# Side-chain replacements in a nanobody against a mannitol repressor

The target is a mannitol repressor from Xanthomonadales, possibly a single domain of the full protein.

Target sequence: MRGQQVYPGHPDAYAHFAQFEDAFRTESDRGVAVLSMCVIEELLNERISNIVGTHSPEMVKVLAPPGRWSVLADAATMLGLLSPAERDDLKVLIKIRNWFAHKAMESLAFDHADVIDHLSRLKIYERFQVNGPAPINPRERFLNGVAAIYLIICMRDGVPPFEQQSDLHMSAT

The site considered here combines loops near both ends of the chain with several helices, and presents hydrophobic, polar and charged side chains. The binder is a 114-residue nanobody with three binding loops, CDR1 to CDR3.

Starting sequence: QVQLVESGGGLVQAGGSLRLSCAASGSISSSIFVGWYRQAPGKQRELVAAIIPFLGPYYADSVKGRFTLSRDNAKNTVYLQMNSLKPEDTAVYYCNVVERRNYWGQGTQVTVSS

Predicted complex (target, then binder):
Amino acid sequence: MRGQQVYPGHPDAYAHFAQFEDAFRTESDRGVAVLSMCVIEELLNERISNIVGTHSPEMVKVLAPPGRWSVLADAATMLGLLSPAERDDLKVLIKIRNWFAHKAMESLAFDHADVIDHLSRLKIYERFQVNGPAPINPRERFLNGVAAIYLIICMRDGVPPFEQQSDLHMSAT
Amino acid sequence: QVQLVESGGGLVQAGGSLRLSCAASGSISSSIFVGWYRQAPGKQRELVAAIIPFLGPYYADSVKGRFTLSRDNAKNTVYLQMNSLKPEDTAVYYCNVVERRNYWGQGTQVTVSS
């Protein structure tokens, strides 16, 4: 099988999900939290702009104001990019990102009790852990949440705007 | 922009093998999800095999050990090797690739006769 990659249950089979893993492999916990959420922000801005920007560029500034994560999450839900439960999970991820972003002085880590408490509120993980063991590594739990939100938005590409969505479940599509 | 075309389906006797191919019209090397779904008549579409971000490969319990997902980025093609086929594997099989957008193929019929 020339040039073919086989996906057994071996960890090396995950290596070509390269964009998130390679970009963040050596990044600090703070860097991961801030930078991975930038990926979500960029995607949401693009989707919101595609939905409303051709009709009202000014509305893009209202629905996706820079740095206003709560506004962005609610706008995404209103426009049908997220279900209410998925928005709630996104807001948990935002709280963790803000925890890392607003503490200027110290080496911070995902295993801090405050971060673990926030992570315990995520429910999106249940939809995306169908056959594997639950990750106990808090950094992986955060990145799984980010990746799941990213995937959900991508899977709703082309869905009519302004429809409230039910949660996506990978195992019961 | 990316179009997916499935091939390799057909009629096969129980115990046989088929390899499904999903050819993409553009690069899939940066995709964050690659998967195969199937839908039998009158049933809901189900996920059969996938590479899921940070969770690795997934196989439905009904196909574990019999089906193998693979990808050839040079050919922009995803494969599903299906061995030890059973009549209950009869379905239309759909390729799904997610990058920034969600891409679906048109499906390929697999029929397993007893």
């Amino acid at each position: 099988m020339r040039g073919q990659q086989v996906y057994p249950g071996h960890p090396d089979a995950y290596a070509h999900f390269a964009q998130f893993e390679d970009a963040f492999r050596t990044e600090s916990d703070r860097g991961v939290a801030v930078l991975s959420m930038c990926v979500i922000e960029e995607l949401l801005n693009e989707r919101i702009s595609n939905i409303v920007g051709t009709h009202s560029p000014e509305m893009v500034k209202v629905l996706a104001p820079p740095g206003r994560w709560s506004v962005l999450a609610d706008a995404a839900t209103m426009l049908g990019l997220l279900s209410p439960a998925e928005r709630d999970d996104l807001k948990v991820l935002i709280k963790i990102r803000n925890w890392f972003a607003h503490k200027a002085m110290e080496s911070l880590a995902f295993d801090h009790a405050d971060v673990i408490d926030h992570l315990s509120r995520l429910k999106i993980y249940e939809r995306f852990q169908v056959n594997g063991p639950a990750p106990i590594n808090p950094r992986e739990r955060f990145l799984n949440g980010v990746a799941a939100i990213y995937l959900i938005i991508c899977m709703r590409d082309g869905v009519p705007p302004f429809e409230q969505q039910s949660d996506l479940h990978m195992s019961a599509t | 922009q990316v179009q997916l075309v499935e091939s390799g389906g057909g009629l096969v006797q129980a115990g046989g093998s088929l390899r499904l191919s999903c050819a993409a019209s553009g690069s899939i090397s940066s995709s964050i999800f690659v998967g195969w779904y199937r839908q039998a008549p009158g049933k809901q579409r189900e996920l059969v095999a996938a590479i899921i971000p940070f969770l690795g490969p997934y196989y439905a319990d009904s196909v574990k050990g019999r089906f193998t997902l693979s990808r050839d980025n040079a050919k922009n093609t995803v494969y599903l090797q299906m061995n030890s086929l059973k009549p209950e594997d009869t379905a239309v099989y759909y390729c799904n690739v997610v990058e920034r957008r969600n891409y679906w193929g048109q499906g390929t019929q697999v029929t397993v006769s007893s």

Residues are numbered sequentially along each chain, without an antibody numbering scheme. Every structure, and every gain, loss or lack of change, is a computational estimate rather than a measurement. Each round is compared with the parent sequence, the best design up to that point. Replaced residues always belong to the nanobody, and the partners they contact belong to the target.

## Round 1: Asn102Asp

Asn102Asp adds a negative charge to CDR3. The starting design has no reliable pose, so Asn102 has no assignable partners. The replacement is predicted to be harmful and is dropped. The variant's placement is also uncertain, leaving no structural explanation.

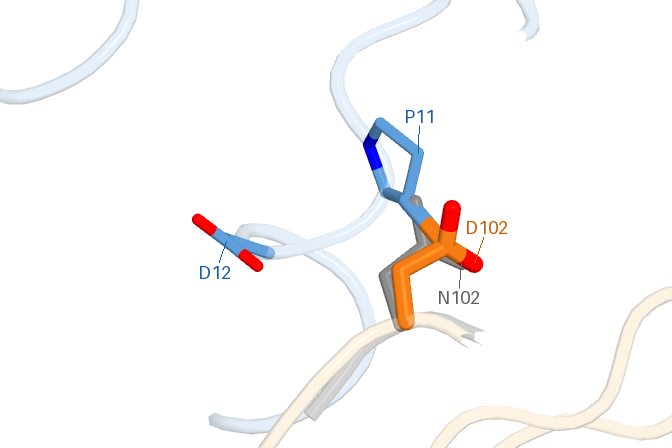
Asn102Asp overlaid near target Pro11 and Asp12, with the old side chain gray, the new one orange and target residues blue. Here and below, any dashes link polar atoms that lie close in one sampled model; a bond that most other predictions lack is treated as absent in the text.

## Round 2: Ser29Tyr/Phe33Met/Leu55Met/Glu99Gln

Ser29Tyr and Phe33Met alter CDR1, Leu55Met alters CDR2, and Glu99Gln removes a charge from CDR3, all in a parent without defined contacts. Predicted affinity increases greatly, and the variant becomes the parent sequence.

A pose now emerges. Met33 packs against Leu151 and Met170, and Met55 against Phe128 and Val130. Tyr29 grazes Ala18 and Asp22, while Gln99 lightly meets His16, Tyr150 and Cys154. Flexible methionines may suit these hydrophobic patches, but no single replacement can be credited.

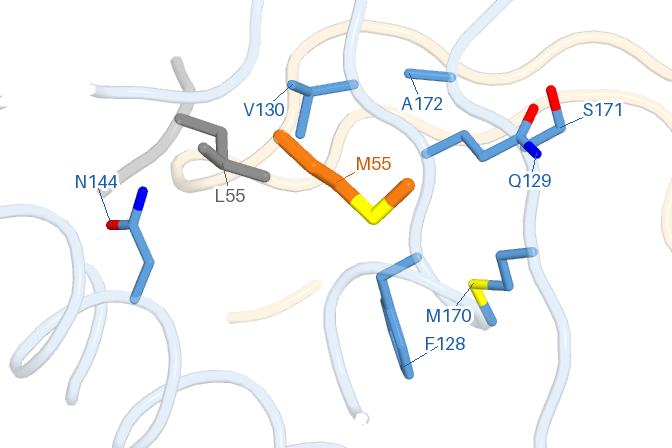
Leu55Met with target Phe128, Val130, Asn144 and Met170.

## Round 3: Tyr29Leu/Pro57Ser

Tyr29 in CDR1 lightly contacts Ala18 and Asp22, and Pro57 in CDR2 just reaches Asn131. Replacing them with leucine and serine is computed to be highly unfavorable, and the parent stands.

Leu29 retains only a faint contact with Ala18. Ser57 hydrogen-bonds to Asn131 through its backbone, but the pose shifts and nanobody Phe54 leaves Asn144. Losing either the tyrosine's polar tip or the proline's rigidity could be responsible.

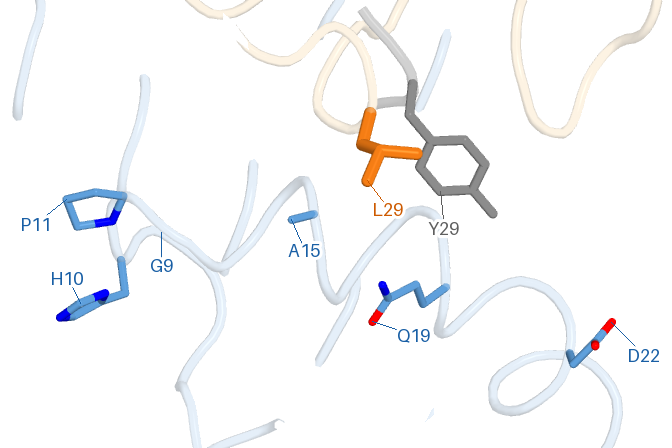
Tyr29Leu with target Ala15, Gln19 and Asp22.

## Round 4: Met55Tyr/Tyr58Asn/Arg100Lys/Arg101Asn

In CDR2, Met55 rests on Phe128 and Val130, and Tyr58 on Met170, Ser171 and Ala172. In CDR3, Arg100 forms a salt bridge with Glu46 and contacts Glu42, Leu43 and Arg47, while Arg101 pairs with Asp157. The four replacements are predicted to be very harmful and are discarded.

No dependable pose remains. Asparagine cannot form a salt bridge and lysine offers fewer hydrogen bonds than arginine, although the CDR2 changes may matter as much.

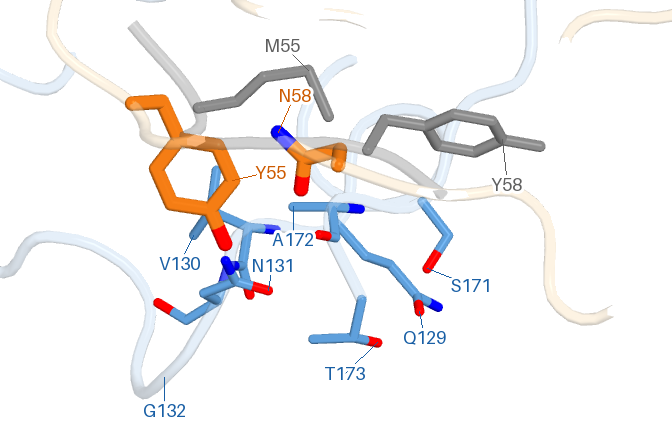
Met55Tyr and Tyr58Asn on the parent's pose, beside target Val130, Ser171 and Ala172.

## Round 5: Ser31Ala/Ile51Leu

Ser31 in CDR1 brushes Ala18, and Ile51 in CDR2 has no consistent partner. With alanine and leucine in their places, predicted affinity increases, and both are carried forward.

In an adjusted pose, Leu51 packs against Ala13, Tyr14 and Ala15, Ala31 skims His16, and nanobody Tyr58 loses its packing on Met170. Leucine's different branching may fit this N-terminal stretch, though the two replacements are not separated.

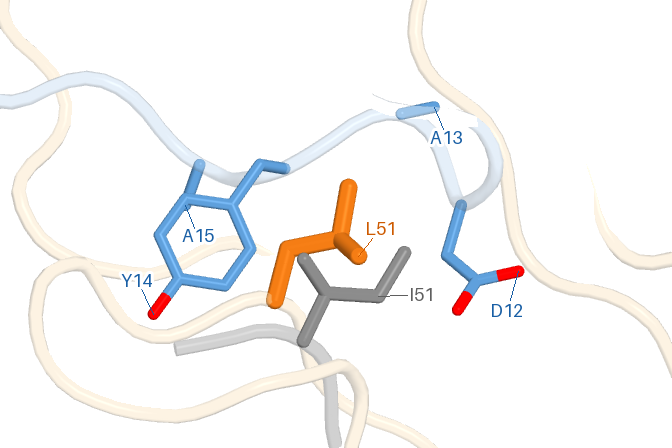
Ile51Leu with target Asp12, Ala13, Tyr14 and Ala15.

## Round 6: Pro57His

Pro57 now makes only marginal contact with Tyr14. Histidine at this CDR2 position is computed to be unfavorable and is not retained.

The His57 backbone hydrogen-bonds to Asn131 and the pose moves. Nanobody Ile52, Phe54 and Met55 gain packing on Leu151, Glu21 and Asn144 respectively, but Phe54 loses Phe128 and Ala148. Proline may help by constraining the loop.

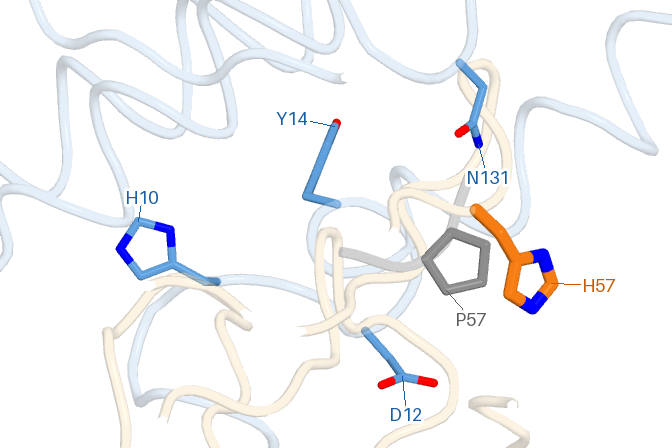
Pro57His with target His10, Tyr14 and Asn131.

## Round 7: Ser30Arg/Pro53Phe/Gly56Val/Arg100Ser

Ser30 in CDR1 lightly touches Phe17 and Ala18. In CDR2, Pro53 grazes Tyr14, Ala15 and Phe17, and Gly56 grazes Tyr14. Arg100 in CDR3 engages Leu43, Glu46 and Arg47. Predicted affinity decreases sharply with these replacements, so the parent is kept.

The variant cannot be placed reliably. Serine forfeits the Glu46 salt bridge, and three bulkier residues may crowd the interface or distort the loops.

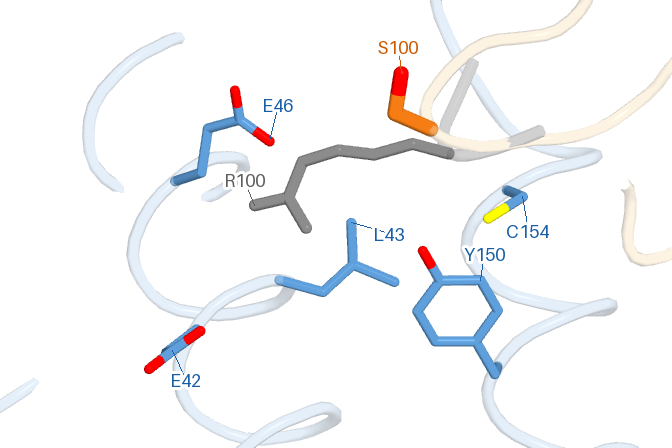
Arg100Ser on the parent's pose, near target Glu42, Leu43 and Glu46.

## Round 8: Phe54Ala

Phe54 in CDR2 packs among Phe128, Asn144, Ala147, Ala148 and Leu151. Trimming it to alanine is predicted to be very harmful and is rejected.

This change alone leaves no credible pose, suggesting that the ring anchors the loop on a largely nonpolar surface that a methyl group cannot cover.

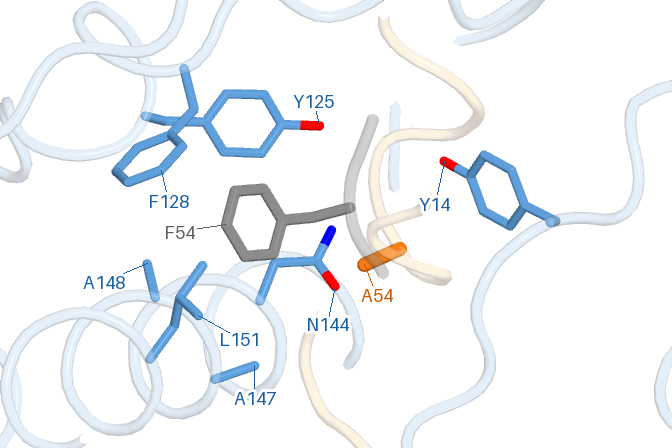
Phe54Ala on the parent's pose, among target Phe128, Asn144, Ala147 and Leu151.

## Round 9: Tyr29Trp/Ser30Gln/Phe54Leu/Val98Leu

In CDR1, Tyr29 packs on Ala18 and hydrogen-bonds to Asp22, while Ser30 skims Phe17 and Ala18. Phe54 holds its CDR2 contacts, and Val98 in CDR3 lies against Leu151, Cys154 and Met155. The combination is computed to be strongly unfavorable and is set aside.

The pose becomes undefined. Although each replacement preserves broad chemical character, shape probably matters too, and the damage cannot be traced to one position.

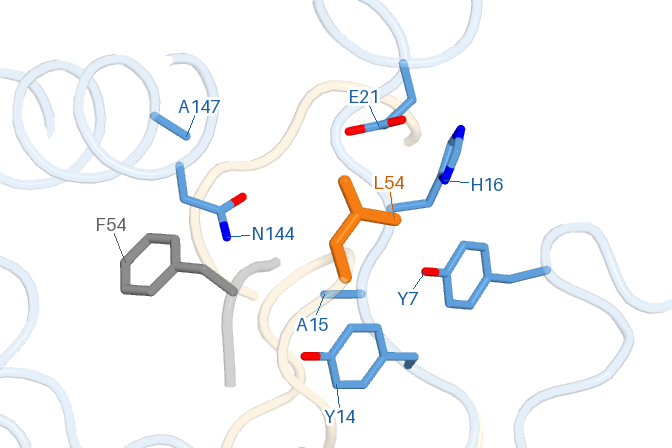
Phe54Leu on the parent's pose, with target Tyr14, Asn144 and Ala147.

## Round 10: Arg100Asn/Asn102Ile

In CDR3, Arg100 pairs with Glu46, and Asn102 makes hydrogen bonds with the Met155 backbone and with Asp157. Asparagine and isoleucine here bring a large decrease in predicted affinity, and neither is adopted.

There is no trustworthy pose. Removing both a positive charge and a hydrogen-bonding amide plausibly detaches CDR3 from this acidic region.

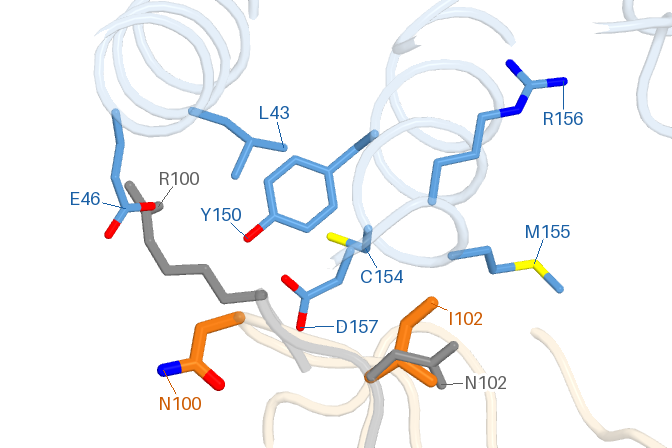
Arg100Asn and Asn102Ile on the parent's pose, near target Glu46, Met155 and Asp157.

## Round 11: Pro53Gly

Pro53 in CDR2 makes only slight contact with Tyr14, Ala15 and Phe17. Glycine is predicted to be very harmful, and proline stays.

Such light contacts hardly explain why the variant lacks a reliable pose. Glycine's flexibility may loosen the turn that presents neighboring Phe54.

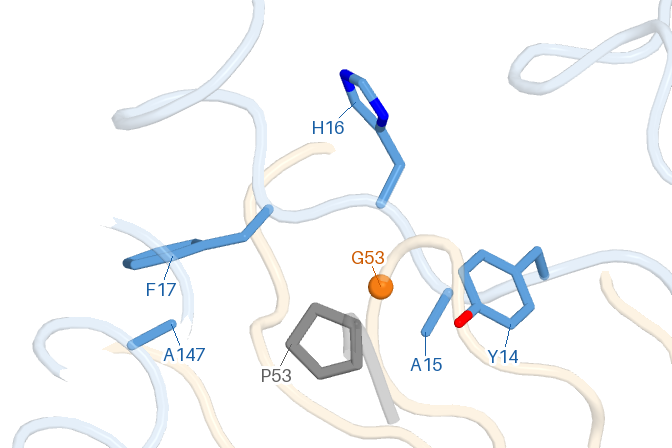
Pro53Gly on the parent's pose, beside target Tyr14, Ala15 and Phe17.

## Round 12: Tyr29Ser/Leu51Ile

These replacements restore two starting residues. Tyr29 in CDR1 contacts Ala18 and Asp22, and Leu51 in CDR2 lies along Ala13, Tyr14 and Ala15. Predicted affinity decreases, leaving the parent unchanged.

Ser29 only brushes Ala18, and Ile51 has no stable partner. In the shifted pose, nanobody Phe54 loses Phe128, while Phe54, Pro57 and Arg100 gain contacts with Asn144, Asn131 and Tyr14 respectively. These gains apparently fail to compensate.

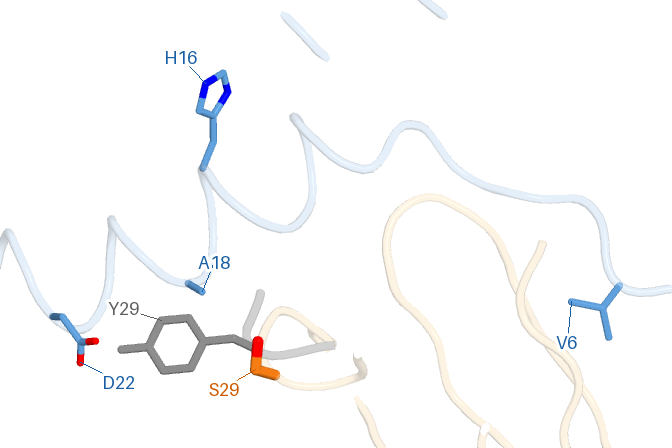
Tyr29Ser with target His16, Ala18 and Asp22.

## Round 13: Tyr58Val

Tyr58 in CDR2 packs on Ser171 and Ala172 and hydrogen-bonds to the Ser171 backbone. Valine is predicted to be helpful, and this variant becomes the parent.

Val58 packs against Val130 and the nanobody resettles. Its Tyr29 gains a backbone hydrogen bond with Gln19, and its framework Tyr37 bonds to the Met170 backbone. Nanobody Ile32 trades Phe17 for Phe20, and Phe54 leaves Phe128 and Ala147. The smaller side chain may permit a better overall fit.

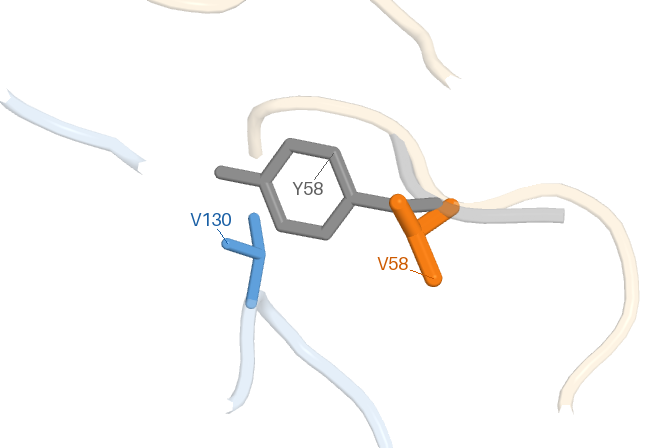
Tyr58Val overlaid beside target Val130.

## Round 14: Phe54Asn

Phe54 in CDR2 now packs against Phe20, Glu21, Glu140 and Leu143, with a backbone hydrogen bond to Glu21. Asparagine is computed to be highly unfavorable and is discarded.

As with alanine, no convincing pose survives. Despite the nearby glutamates, the position seems to need a broad nonpolar face.

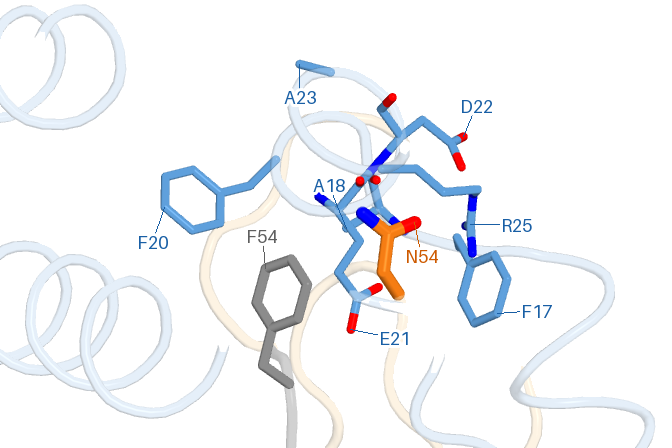
Phe54Asn on the parent's pose, near target Phe20, Glu21 and Asp22.

## Round 15: Met55Tyr

Met55 in CDR2 lightly contacts Tyr7, Gly132, Pro133, Pro135 and Asn144. With tyrosine, predicted affinity decreases steeply, so methionine remains.

Tyr55 packs on Asn144 and the pose shifts. Nanobody Ser30 and Phe54 gain contacts with Gln19 and Asn144, but Leu47 loses its packing on Ser171 and Pro57 leaves Tyr7. A rigid ring may fit poorly where methionine can bend.

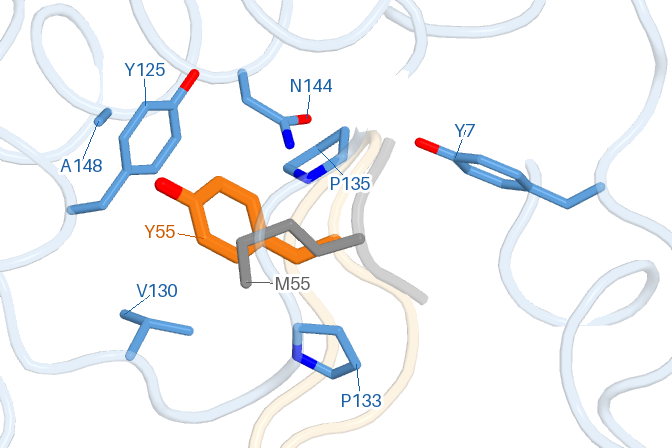
Met55Tyr with target Tyr7, Pro133, Pro135 and Asn144.

## Round 16: Met33Phe/Ala50Leu/Phe54Gly/Gly56Phe

Met33 in CDR1 packs on Leu151 and Met170. In CDR2, Ala50 grazes Met170, Phe54 sits against Phe20 and its neighbors, and Gly56 skims Tyr7. The set is predicted to be very harmful and is not kept.

The variant has no defined placement. Losing Phe54 could suffice, given the single replacements there, so little is learned about the other three.

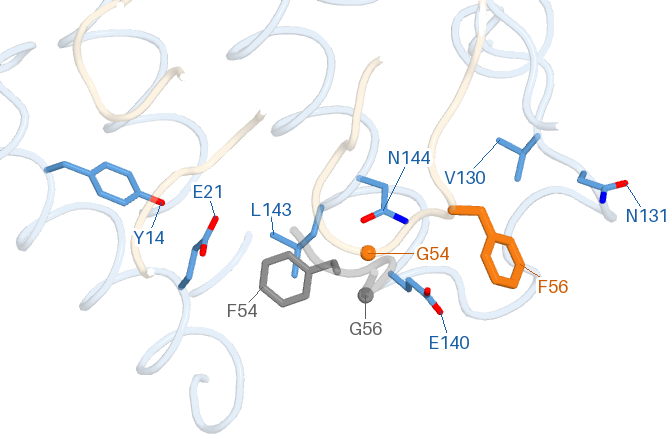
Phe54Gly and Gly56Phe with target Glu21, Glu140, Leu143 and Asn144.

## Round 17: Pro57Thr

Pro57 in CDR2 now packs against Tyr7 and His10. Threonine is computed to be strongly unfavorable, and the parent is retained.

Thr57 merely brushes Asn131. As the pose moves, nanobody Tyr29 and Tyr37 lose their hydrogen bonds to Gln19 and Met170, and Pro53 leaves Phe20. These distant losses again suggest that proline sets the loop's geometry.

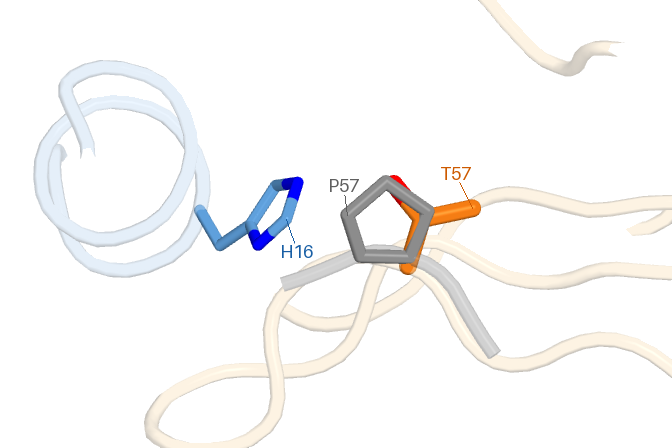
Pro57Thr overlaid near target His16.

## Round 18: Tyr29Phe

Tyr29 in CDR1 packs on Ala18, Gln19 and Asp22 and hydrogen-bonds to the latter two. Phenylalanine removes only its hydroxyl. Predicted affinity decreases greatly, and tyrosine is kept.

Phe29 packs on Gln19 alone, and in the shifted pose framework Asn73 loses its bond to the Phe17 backbone. The hydroxyl probably secures CDR1 through Asp22.

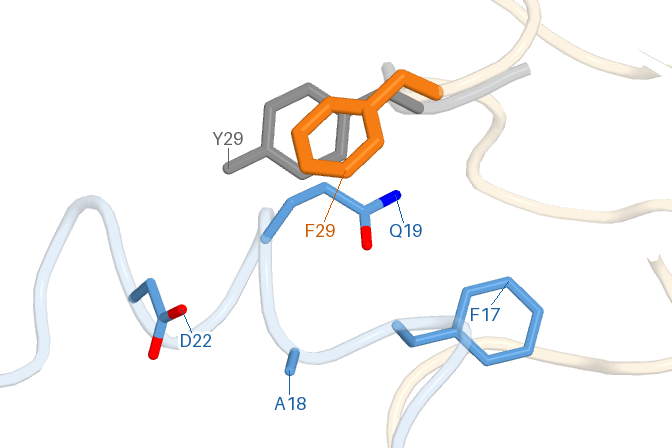
Tyr29Phe with target Phe17, Ala18, Gln19 and Asp22.

## The resulting design

The best design comes from round 13 and carries Ser29Tyr/Ser31Ala/Phe33Met/Ile51Leu/Leu55Met/Tyr58Val/Glu99Gln. Its predicted affinity is far above that of the start, although the modelled interface is only moderately certain.

Final sequence: QVQLVESGGGLVQAGGSLRLSCAASGSIYSAIMVGWYRQAPGKQRELVAALIPFMGPVYADSVKGRFTLSRDNAKNTVYLQMNSLKPEDTAVYYCNVVQRRNYWGQGTQVTVSS

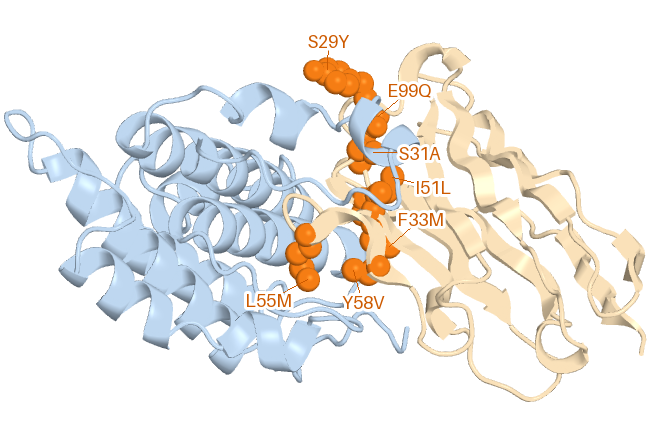
The final complex, with the target pale blue, the nanobody pale orange and side chains that differ from the start as orange spheres.

## What the target wants from a binder

The predictions favor a hydrophobic core with polar contacts around it. Single replacements support phenylalanine at nanobody position 54, against target Phe20 and Leu143, and tyrosine at 29, bonding to target Asp22. They also support prolines at 53 and 57, flexible methionine over tyrosine at 55, and compact valine over tyrosine at 58, beside target Val130.

Other preferences rest on grouped replacements or modelled contacts. Nonpolar Ile32, Met33 and Val98 cover target Leu151, while Arg100 and Arg101 pair with target Glu46 and Asp157. Framework Tyr37 and Leu47 hold the target's C-terminal loop. Ala31 and Leu51 are favored as a pair, though neither makes a prominent final contact.

The predictions argue against shrinking Phe54, removing the Tyr29 hydroxyl, replacing either CDR2 proline or placing an acid at 102, and less directly against neutralizing the CDR3 arginines. A new local hydrogen bond is not expected to help when it disturbs the rest of the interface.